# A nanobody on the helical face of FliS

An aspartate sits on a helix at the heart of this site, with a loop arginine on one side and a stretch of hydrophobic surface on the other. It belongs to the target, the flagellar secretion chaperone FliS from Actinomycetes, and the binder is a nanobody of 119 residues. Every structure and every effect on binding described here comes from computation, not experiment.

Target sequence: MMTNARAAYTEASVATASPARLLVMLYERLVLDVQRGLEAQQRGDFQETHRQLTHAQDIVMELQASLKADQFRGGYDLSALYGFLHRQLVMANIHKDASITDDCLALVTDLCETWRQAALESVSGPARTA

Starting nanobody: EVQLVESGGGLVQPGGSLRLSCAASGFTFSYSSTSWVRQAPGKGLEWVATIFGFTGDKDYVDSVKGRFTISRDNAKKSLYLQMNSLRAEDTAVYYCAKERLAFGDIVSRGQGTLVTVSS

The predicted pose of the binder on its target:
């Protein structure tokens, strides 16, 4: 009953998402995963920490793998950011270190807001204003 | 709230040197890309230099390569521009700026500091 409804919802949602909408959805889920992982760490629920932080790692790997870093200014810096974030999420999980998770949360929150703003301004395109 | 405060401008003779500083707050400085831009009298804004947040790579407009060095101190949340071999055409108001991640456009800048290169 719940399984059938969930599968239909997931399939329909994936089938209708645009590339830009998918990117924003991935960033929003990444923020949620890291937030939930931090909250789980703070209450000592390390099984939940593992679930949330490994899912966050998967999202970061997807973002990095799909990035065409050579096609825009700052692309290699963004790729380096994803590599750093992935390593930090692994370390936060392995060492059960909420301070690392909290730093990751700040970074992914800033990334998410940046892309939301970029999506709202997509008609203008990116440019140096100097 | 993002704040950027430039200092170090002044009057200098051609061939001289100045070091500009920018104190930053209200954002995570260590992974942000930050820039110097300038505006000469009666001209538009010109990008001068960028230091990228994660790689630390530096990029310069051709007219200043070999003469200007961008740098930063993440502990002090400070951006610097060392300007050597100054020329009259370097006369401008210099602004410290934060770039939008992934897009490179300027989203915040300070009030600027005036550099005058004159005999």
């Amino acid at each position: 009953m719940m399984t059938n409804a969930r599968a239909a919802y997931t399939e329909a949602s994936v089938a209708t998402a645009s590339p830009a909408r998918l990117l924003v959805m991935l960033y929003e889920r990444l923020v949620l995963d890291v937030q939930r992982g931090l909250e789980a760490q703070q209450r000592g629920d390390f099984q939940e920490t593992h679930r949330q932080l490994t899912h966050a790692q998967d999202i970061v790997m997807e973002l990095q793998a799909s990035l065409k870093a050579d096609q825009f200014r700052g692309g290699y810096d963004l790729s380096a950011l994803y590599g750093f974030l992935h390593r930090q999420l692994v370390m936060a999980n392995i060492h059960k270190d909420a301070s690392i998770t909290d730093d990751c949360l700040a970074l992914v929150t800033d990334l998410c807001e940046t892309w939301r703003q970029a999506a709202l301004e997509s008609v203008s395109g990116p440019a140096r204003t100097a | 709230e993002v704040q950027l405060v430039e200092s170090g401008g002044g009057l200098v003779q051609p061939g001289g040197s100045l070091r500009l500083s920018c104190a930053a707050s209200g954002f995570t400085f260590s992974y942000s890309s930050t820039s110097w831009v300038r505006q000469a009298p009666g001209k538009g804004l010109e990008w001068v230099a960028t230091i990228f947040g994660f790689t630390g790579d530096k990029d310069y407009v051709d007219s200043v390569k070999g003469r200007f060095t961008i740098s930063r101190d993440n502990a002090k949340k400070s951006l610097y521009l060392q300007m050597n071999s100054l020329r009259a055409e370097d006369t401008a108001v210099y602004y410290c700026a934060k770039e939008r991640l992934a897009f490179g456009d300027i989203v915040s800048r300070g009030q600027g500091t005036l550099v005058t290169v004159s005999s």

Numbering runs sequentially along each chain and follows no antibody convention. At the start, the binder's CDR2 surrounds that aspartate, D77, with hydrogen bonds from the backbone of G53, F54 and T55 and from the T55 side chain. The target's arginine, R73, meets binder residues T50, F52 and E99. CDR3 lies across the target's leucines and the helix bearing T114 and W115, while Y31 of CDR1 rests on target L107. Each design is made from, and compared with, the best one so far, which I call the parent.

## The hydrophobic face under CDR2 and CDR3

Swapping in F54→I and G56→R is predicted to leave the nanobody a weaker binder. In the parent, the F54 ring of CDR2 covers target D77, A80, L81 and F84, while G56 only grazes D77. Isoleucine probably covers less of that patch, and arginine adds bulk where there was no side chain. The variant cannot be placed reliably, so both ideas remain inferences, and the parent stays.

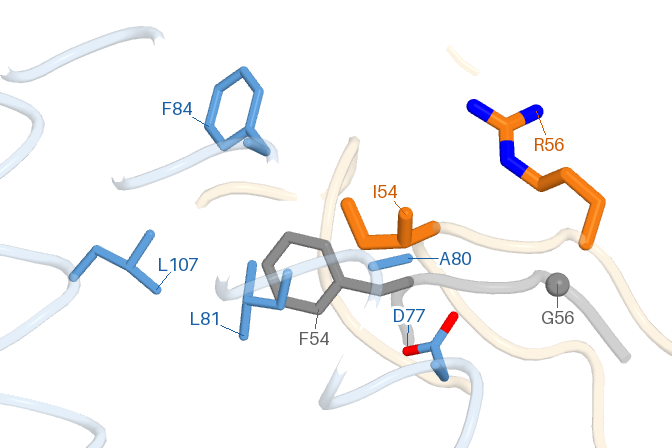
F54→I and G56→R near target D77, A80, L81 and F84, with old side chains gray, new ones orange and target residues blue. The close-ups each come from a single predicted structure, whose polar contacts are dashed; only those that persist from model to model count as bonds in the text.

Carrying R100→S and F103→I, the nanobody is probably a much weaker binder than the parent. In the parent's CDR3, R100 leans on target T114 and forms a salt bridge with E121, and F103 lies against target W115 and A118. Serine cannot supply the charge, and isoleucine has a shorter reach than the ring. With no trustworthy model of the new complex, I cannot apportion the loss.

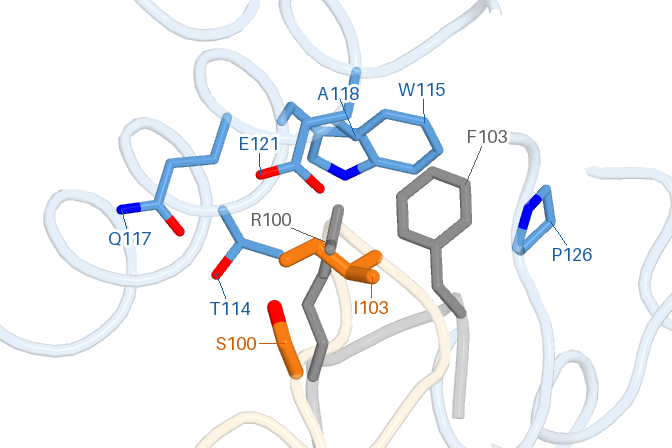
R100→S and F103→I laid onto the parent's pose, beside target T114, W115, A118 and E121.

The L101→I and G104→E variant is expected to be less able to bind FliS. Binder L101 nestles against target L81 and L111, and G104 just brushes R73. Isoleucine is as greasy as leucine but branches nearer the backbone, which may spoil the fit, and glutamate may restrict the CDR3 loop. The variant's position is too uncertain to check either.

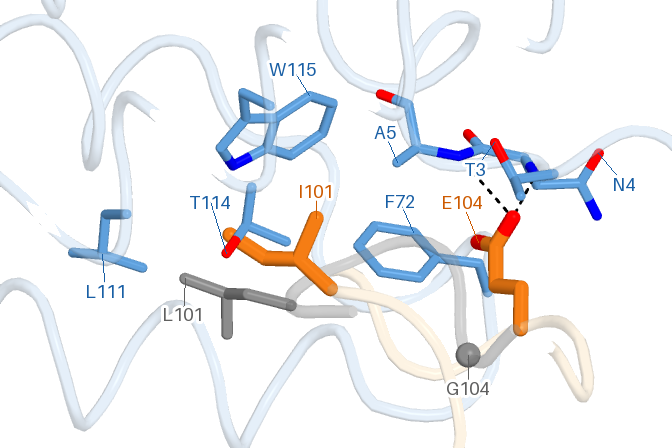
L101→I and G104→E with target F72, L111, T114 and W115.

Introducing S33→T and A102→V is predicted to raise binding. In CDR1, threonine at 33 skims target D77 just as serine does. In CDR3, valine keeps the alanine's contact with target L78 and also reaches W115. Its extra methyl groups plausibly fill spare hydrophobic space, although neither edit is tested alone. Both are carried forward into the new parent.

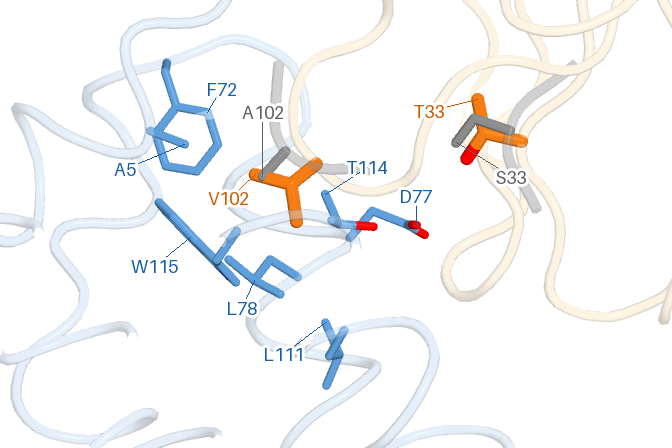
S33→T and A102→V with target D77, L78, L111 and W115.

## CDR2 and the charged edges

The computed outcome of F52→Y with D105→T is a greatly destabilized complex. The binder's F52 lies over target R73, G74 and D77, whereas D105 in CDR3 has no lasting partner in this parent. An added hydroxyl may be hard to accommodate against that stretch, or D105 may help shape its own loop. No dependable placement emerges to decide it, and both edits are dropped.

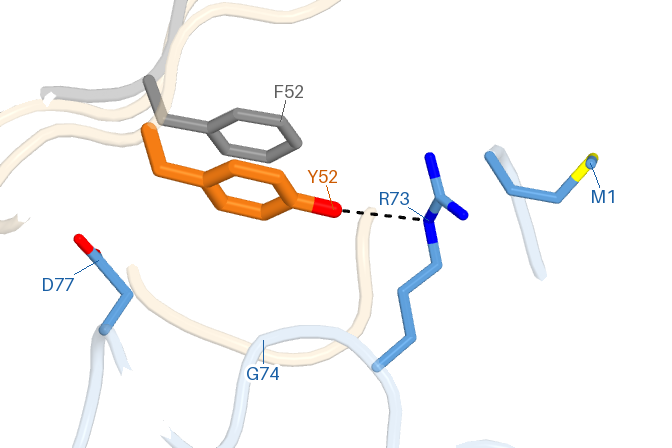
F52→Y beside target R73, G74 and D77.

Swapping in T55→G and R100→Y gives a far weaker predicted binder. The parent's T55 holds target D77 through both backbone and hydroxyl, a natural arrangement around a carboxylate, and glycine has no hydroxyl to offer. Tyrosine at 100 likewise cannot replace the salt bridge to target E121. Either loss could matter, but the variant's own contacts are unresolved.

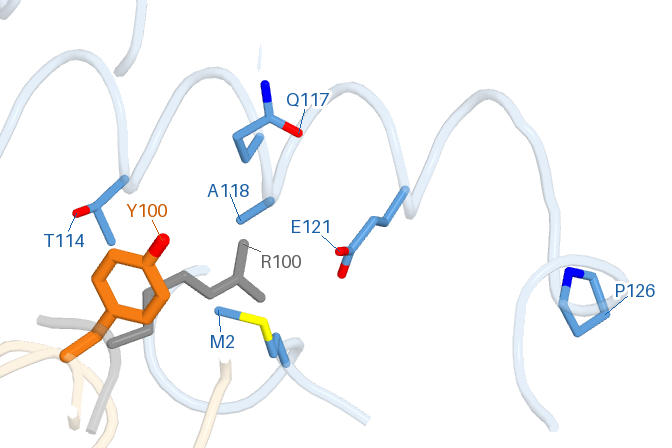
R100→Y near target T114, Q117, A118 and E121.

With F54→I and G104→S, the nanobody is probably a weaker binder than the parent. I54 keeps the backbone hydrogen bond to target D77 and still meets A80 and L81, but it no longer lies against D77 or F84. S104 gains contact with target R73, and binder D105 ends up near the like charge of target E121. Both designs containing I54 lose ground, which suggests that the reach of the ring is useful.

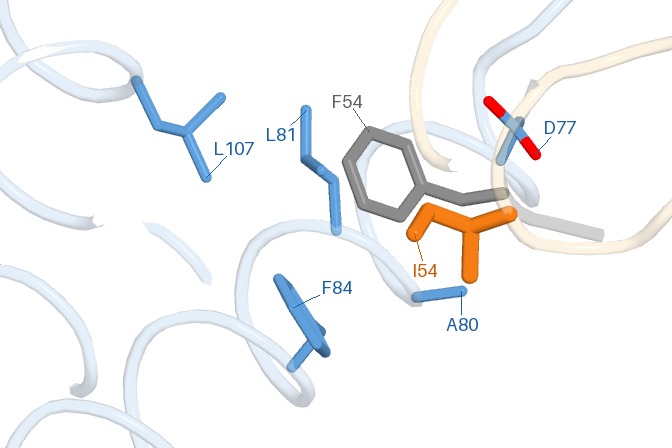
F54→I against target D77, A80, L81 and F84.

## CDR3 and the rim of the site

The R100→V and L101→N variant is expected to be far less able to bind. Valine gives up the charge that pairs with target E121, and asparagine puts a polar amide where leucine meets target L81 and L111. Burying an amide among leucines is generally costly, though that is chemical reasoning only, since this complex is not modelled with confidence.

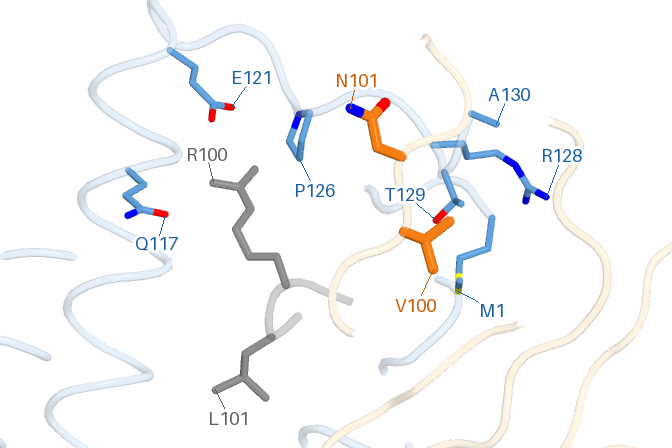
R100→V and L101→N superposed on the parent's pose, with target Q117, E121, P126 and R128.

Introducing D59→W and I106→Y is predicted to lower binding sharply. Neither D59 in CDR2 nor I106 in CDR3 holds a steady contact with FliS in the parent, and the variant finds no convincing orientation. The contacts do not explain this result.

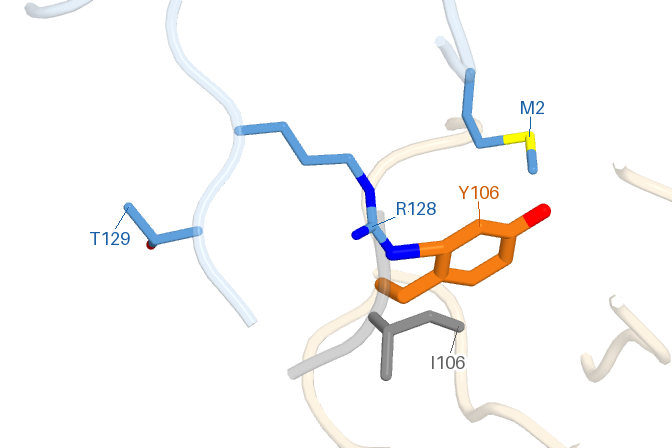
I106→Y with target M2, R128 and T129.

The modelled effect of Y31→I with F54→M is to destabilize the complex. Methionine retains all of the phenylalanine's partners, including target F84. In CDR1, however, I31 gives up the tyrosine's contact with target L107 and only glances off F84, and the salt bridge from binder R100 to target E121 disappears. The cost may lie in these losses, or a flexible methionine may fill the patch less well than a ring.

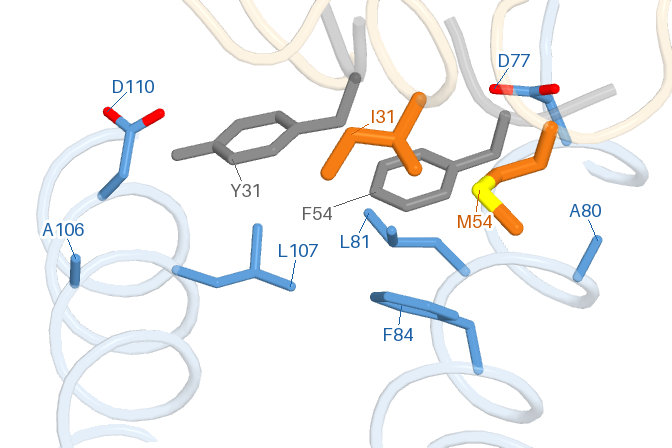
Y31→I and F54→M among target D77, L81, F84 and L107.

## Position 53 and the tip of CDR3

Swapping in G53→A and F103→L is predicted to make the nanobody a far stronger binder. Alanine, like glycine before it, makes only marginal contact with target D77. At 103, the ring's contacts with target T114, W115 and A118 give way to leucine against T114 and M2, near the target's N terminus. Leucine may suit that corner better, and alanine may steady CDR2, but the contacts alone hardly account for so large a gain. Both edits pass into the new parent.

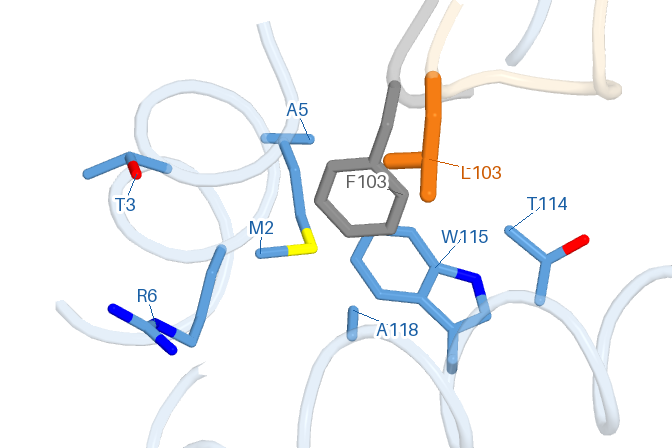
F103→L with target M2, T114, W115 and A118.

Carrying F52→Y and A53→P, the nanobody probably binds much more weakly than this parent. The contacts do not show why: Y52 keeps target R73, G74 and D77 and adds a hydrogen bond to R73, while P53 settles onto D77. Proline could strain the loop, or the hydroxyl could cost more to strip of water than its bond repays. Both designs with Y52 fare badly, each with a second edit alongside.

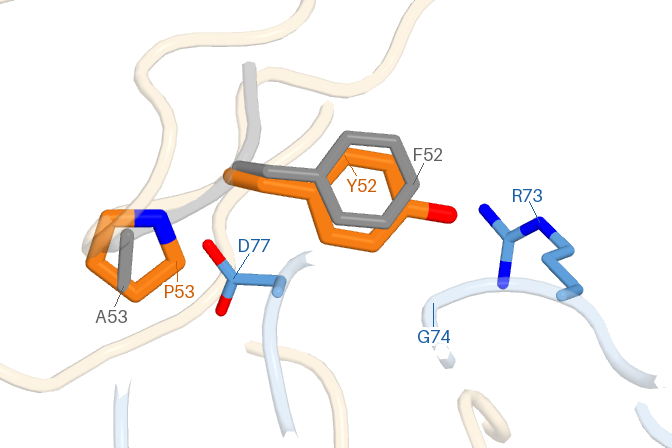
F52→Y and A53→P against target R73, G74 and D77.

The A53→H and V102→R variant is expected to be much less able to bind FliS. H53 makes a backbone hydrogen bond to target D77, but R102 leaves L78 and W115 and scarcely reaches R73, and the whole nanobody shifts. Binder T55 loses a hydrogen bond to D77, and L101 comes off target L81. Binder F27 now meets target D103, and binder D59 and K98 form salt bridges with target R73 and D110 respectively, apparently without making up the difference. I suspect that a long, charged side chain cannot occupy the valine's hydrophobic seat.

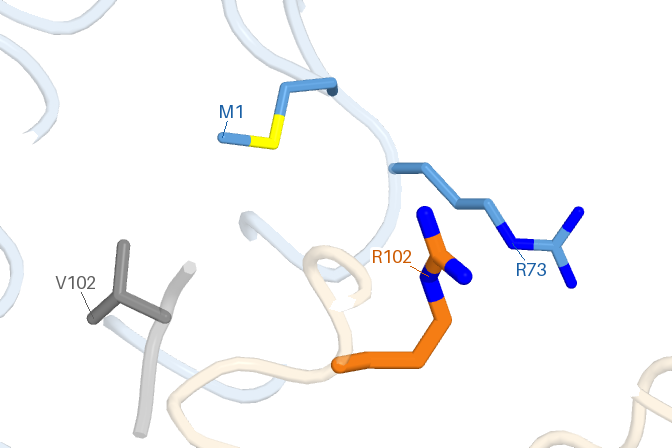
V102→R near target M1 and R73, with the parent laid onto the new pose.

Introducing V102→P and L103→Y lowers predicted binding. P102 keeps target L78 and W115 and adds A5 and T114, while Y103 keeps T114 and trades M2 for R6 and A118. Next door, binder L101 gains a backbone hydrogen bond to T114 but loses target L81 and L111. The broader contact at the tip seems a poor exchange for a well-seated L101, and the parent is kept.

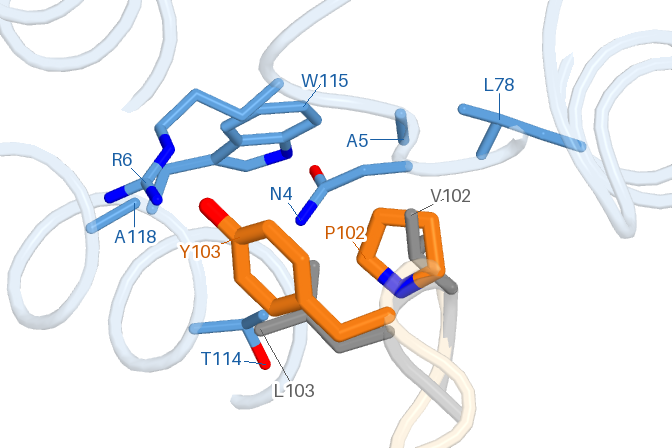
V102→P and L103→Y with target A5, R6, L78, T114 and W115.

## The R73 loop and the T114 helix

The computed result of F52→L with L103→M is a far less stable complex. Leucine at 52 removes the flat ring that lies over target R73, G74 and D77, and aromatic faces are generally good partners for arginine and glycine. Methionine at 103 is a floppier replacement for the leucine beside target M2 and T114. The model offers no secure geometry, so either could be responsible.

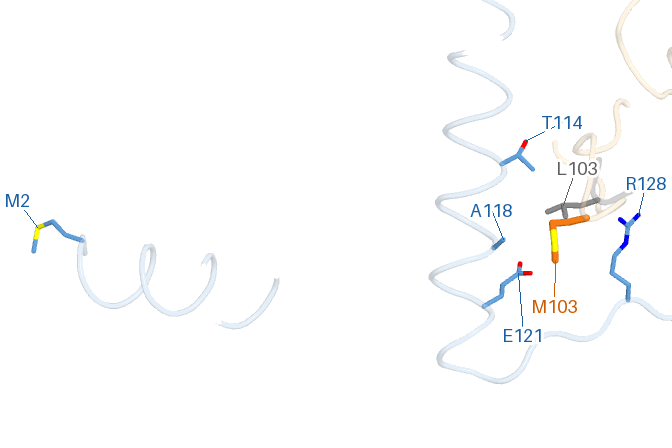
L103→M near target M2, T114 and A118.

Swapping in Y31→N and E99→Q is predicted to leave a much weaker binder. Y31 rests on target F84 in this parent, and the smaller N31 meets L107 instead. Neutral Q99 loses the salt bridge to target R73, and binder T50 and F52 let go of that arginine too, while L103 leaves target T114. New salt bridges, from binder D59 to R73 and from binder R100 to target D110, do not rescue it, nor does R100 touching target E113. My reading is that E99 holds R73 in place for CDR2, though N31 may share the blame.

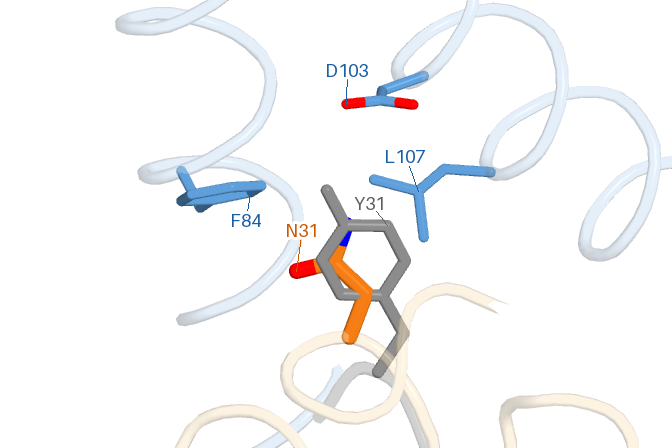
Y31→N with target F84, D103 and L107.

Carrying A53→Y and L103→I, the nanobody is probably a far weaker binder than the parent. Tyrosine puts a large ring where alanine sits lightly beside target D77, and may crowd the hydrogen bonds there. Isoleucine changes the shape presented to target M2 and T114. The bound arrangement is too doubtful to confirm either explanation, and the parent stands.

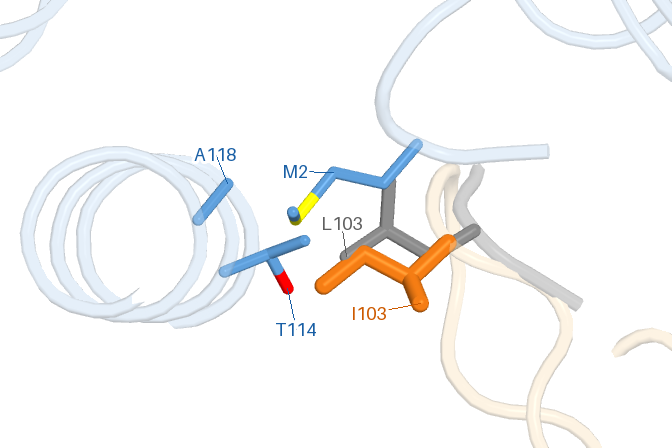
L103→I overlaid on the parent's pose, beside target M2, T114 and A118.

## The whole interface

The best design overall carries S33→T, G53→A, A102→V and F103→L. It is predicted to bind far better than the start, and its interface is modelled with confidence.

Final nanobody: EVQLVESGGGLVQPGGSLRLSCAASGFTFSYSTTSWVRQAPGKGLEWVATIFAFTGDKDYVDSVKGRFTISRDNAKKSLYLQMNSLRAEDTAVYYCAKERLVLGDIVSRGQGTLVTVSS

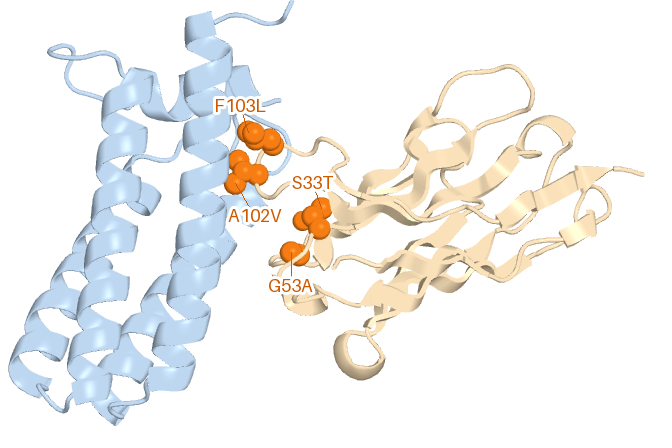
The final complex, with FliS pale blue, the nanobody pale orange and the side chains that differ from the start as orange spheres.

The predictions favor a binder that satisfies both D77 and R73 on the target. For D77, that means the backbone of binder positions 54 and 55 together with a threonine hydroxyl at 55. For R73, it means a negative charge at 99, a hydrogen bond from T50 and a plain phenylalanine at 52.

On the hydrophobic face, they favor phenylalanine at 54 across target A80, L81 and F84, tyrosine at 31 beside F84, and leucine at 101 against target L81 and L111. Valine at 102 suits target L78 and W115. Leucine at 103, against target M2 and T114, does best in company with a small alanine at 53. Arginine at 100 is also worth keeping against T114, although its salt bridge to target E121 is absent from the final model.

Because the edits come in pairs, the cautions are inferences. The predictions disfavor bulky residues or proline at 53, isoleucine at 54, 101 or 103, polar or charged side chains at 101 and 102, and loss of the charge at 99. They also argue against gaining new contacts at the expense of the hold on D77, R73 or the target's leucines.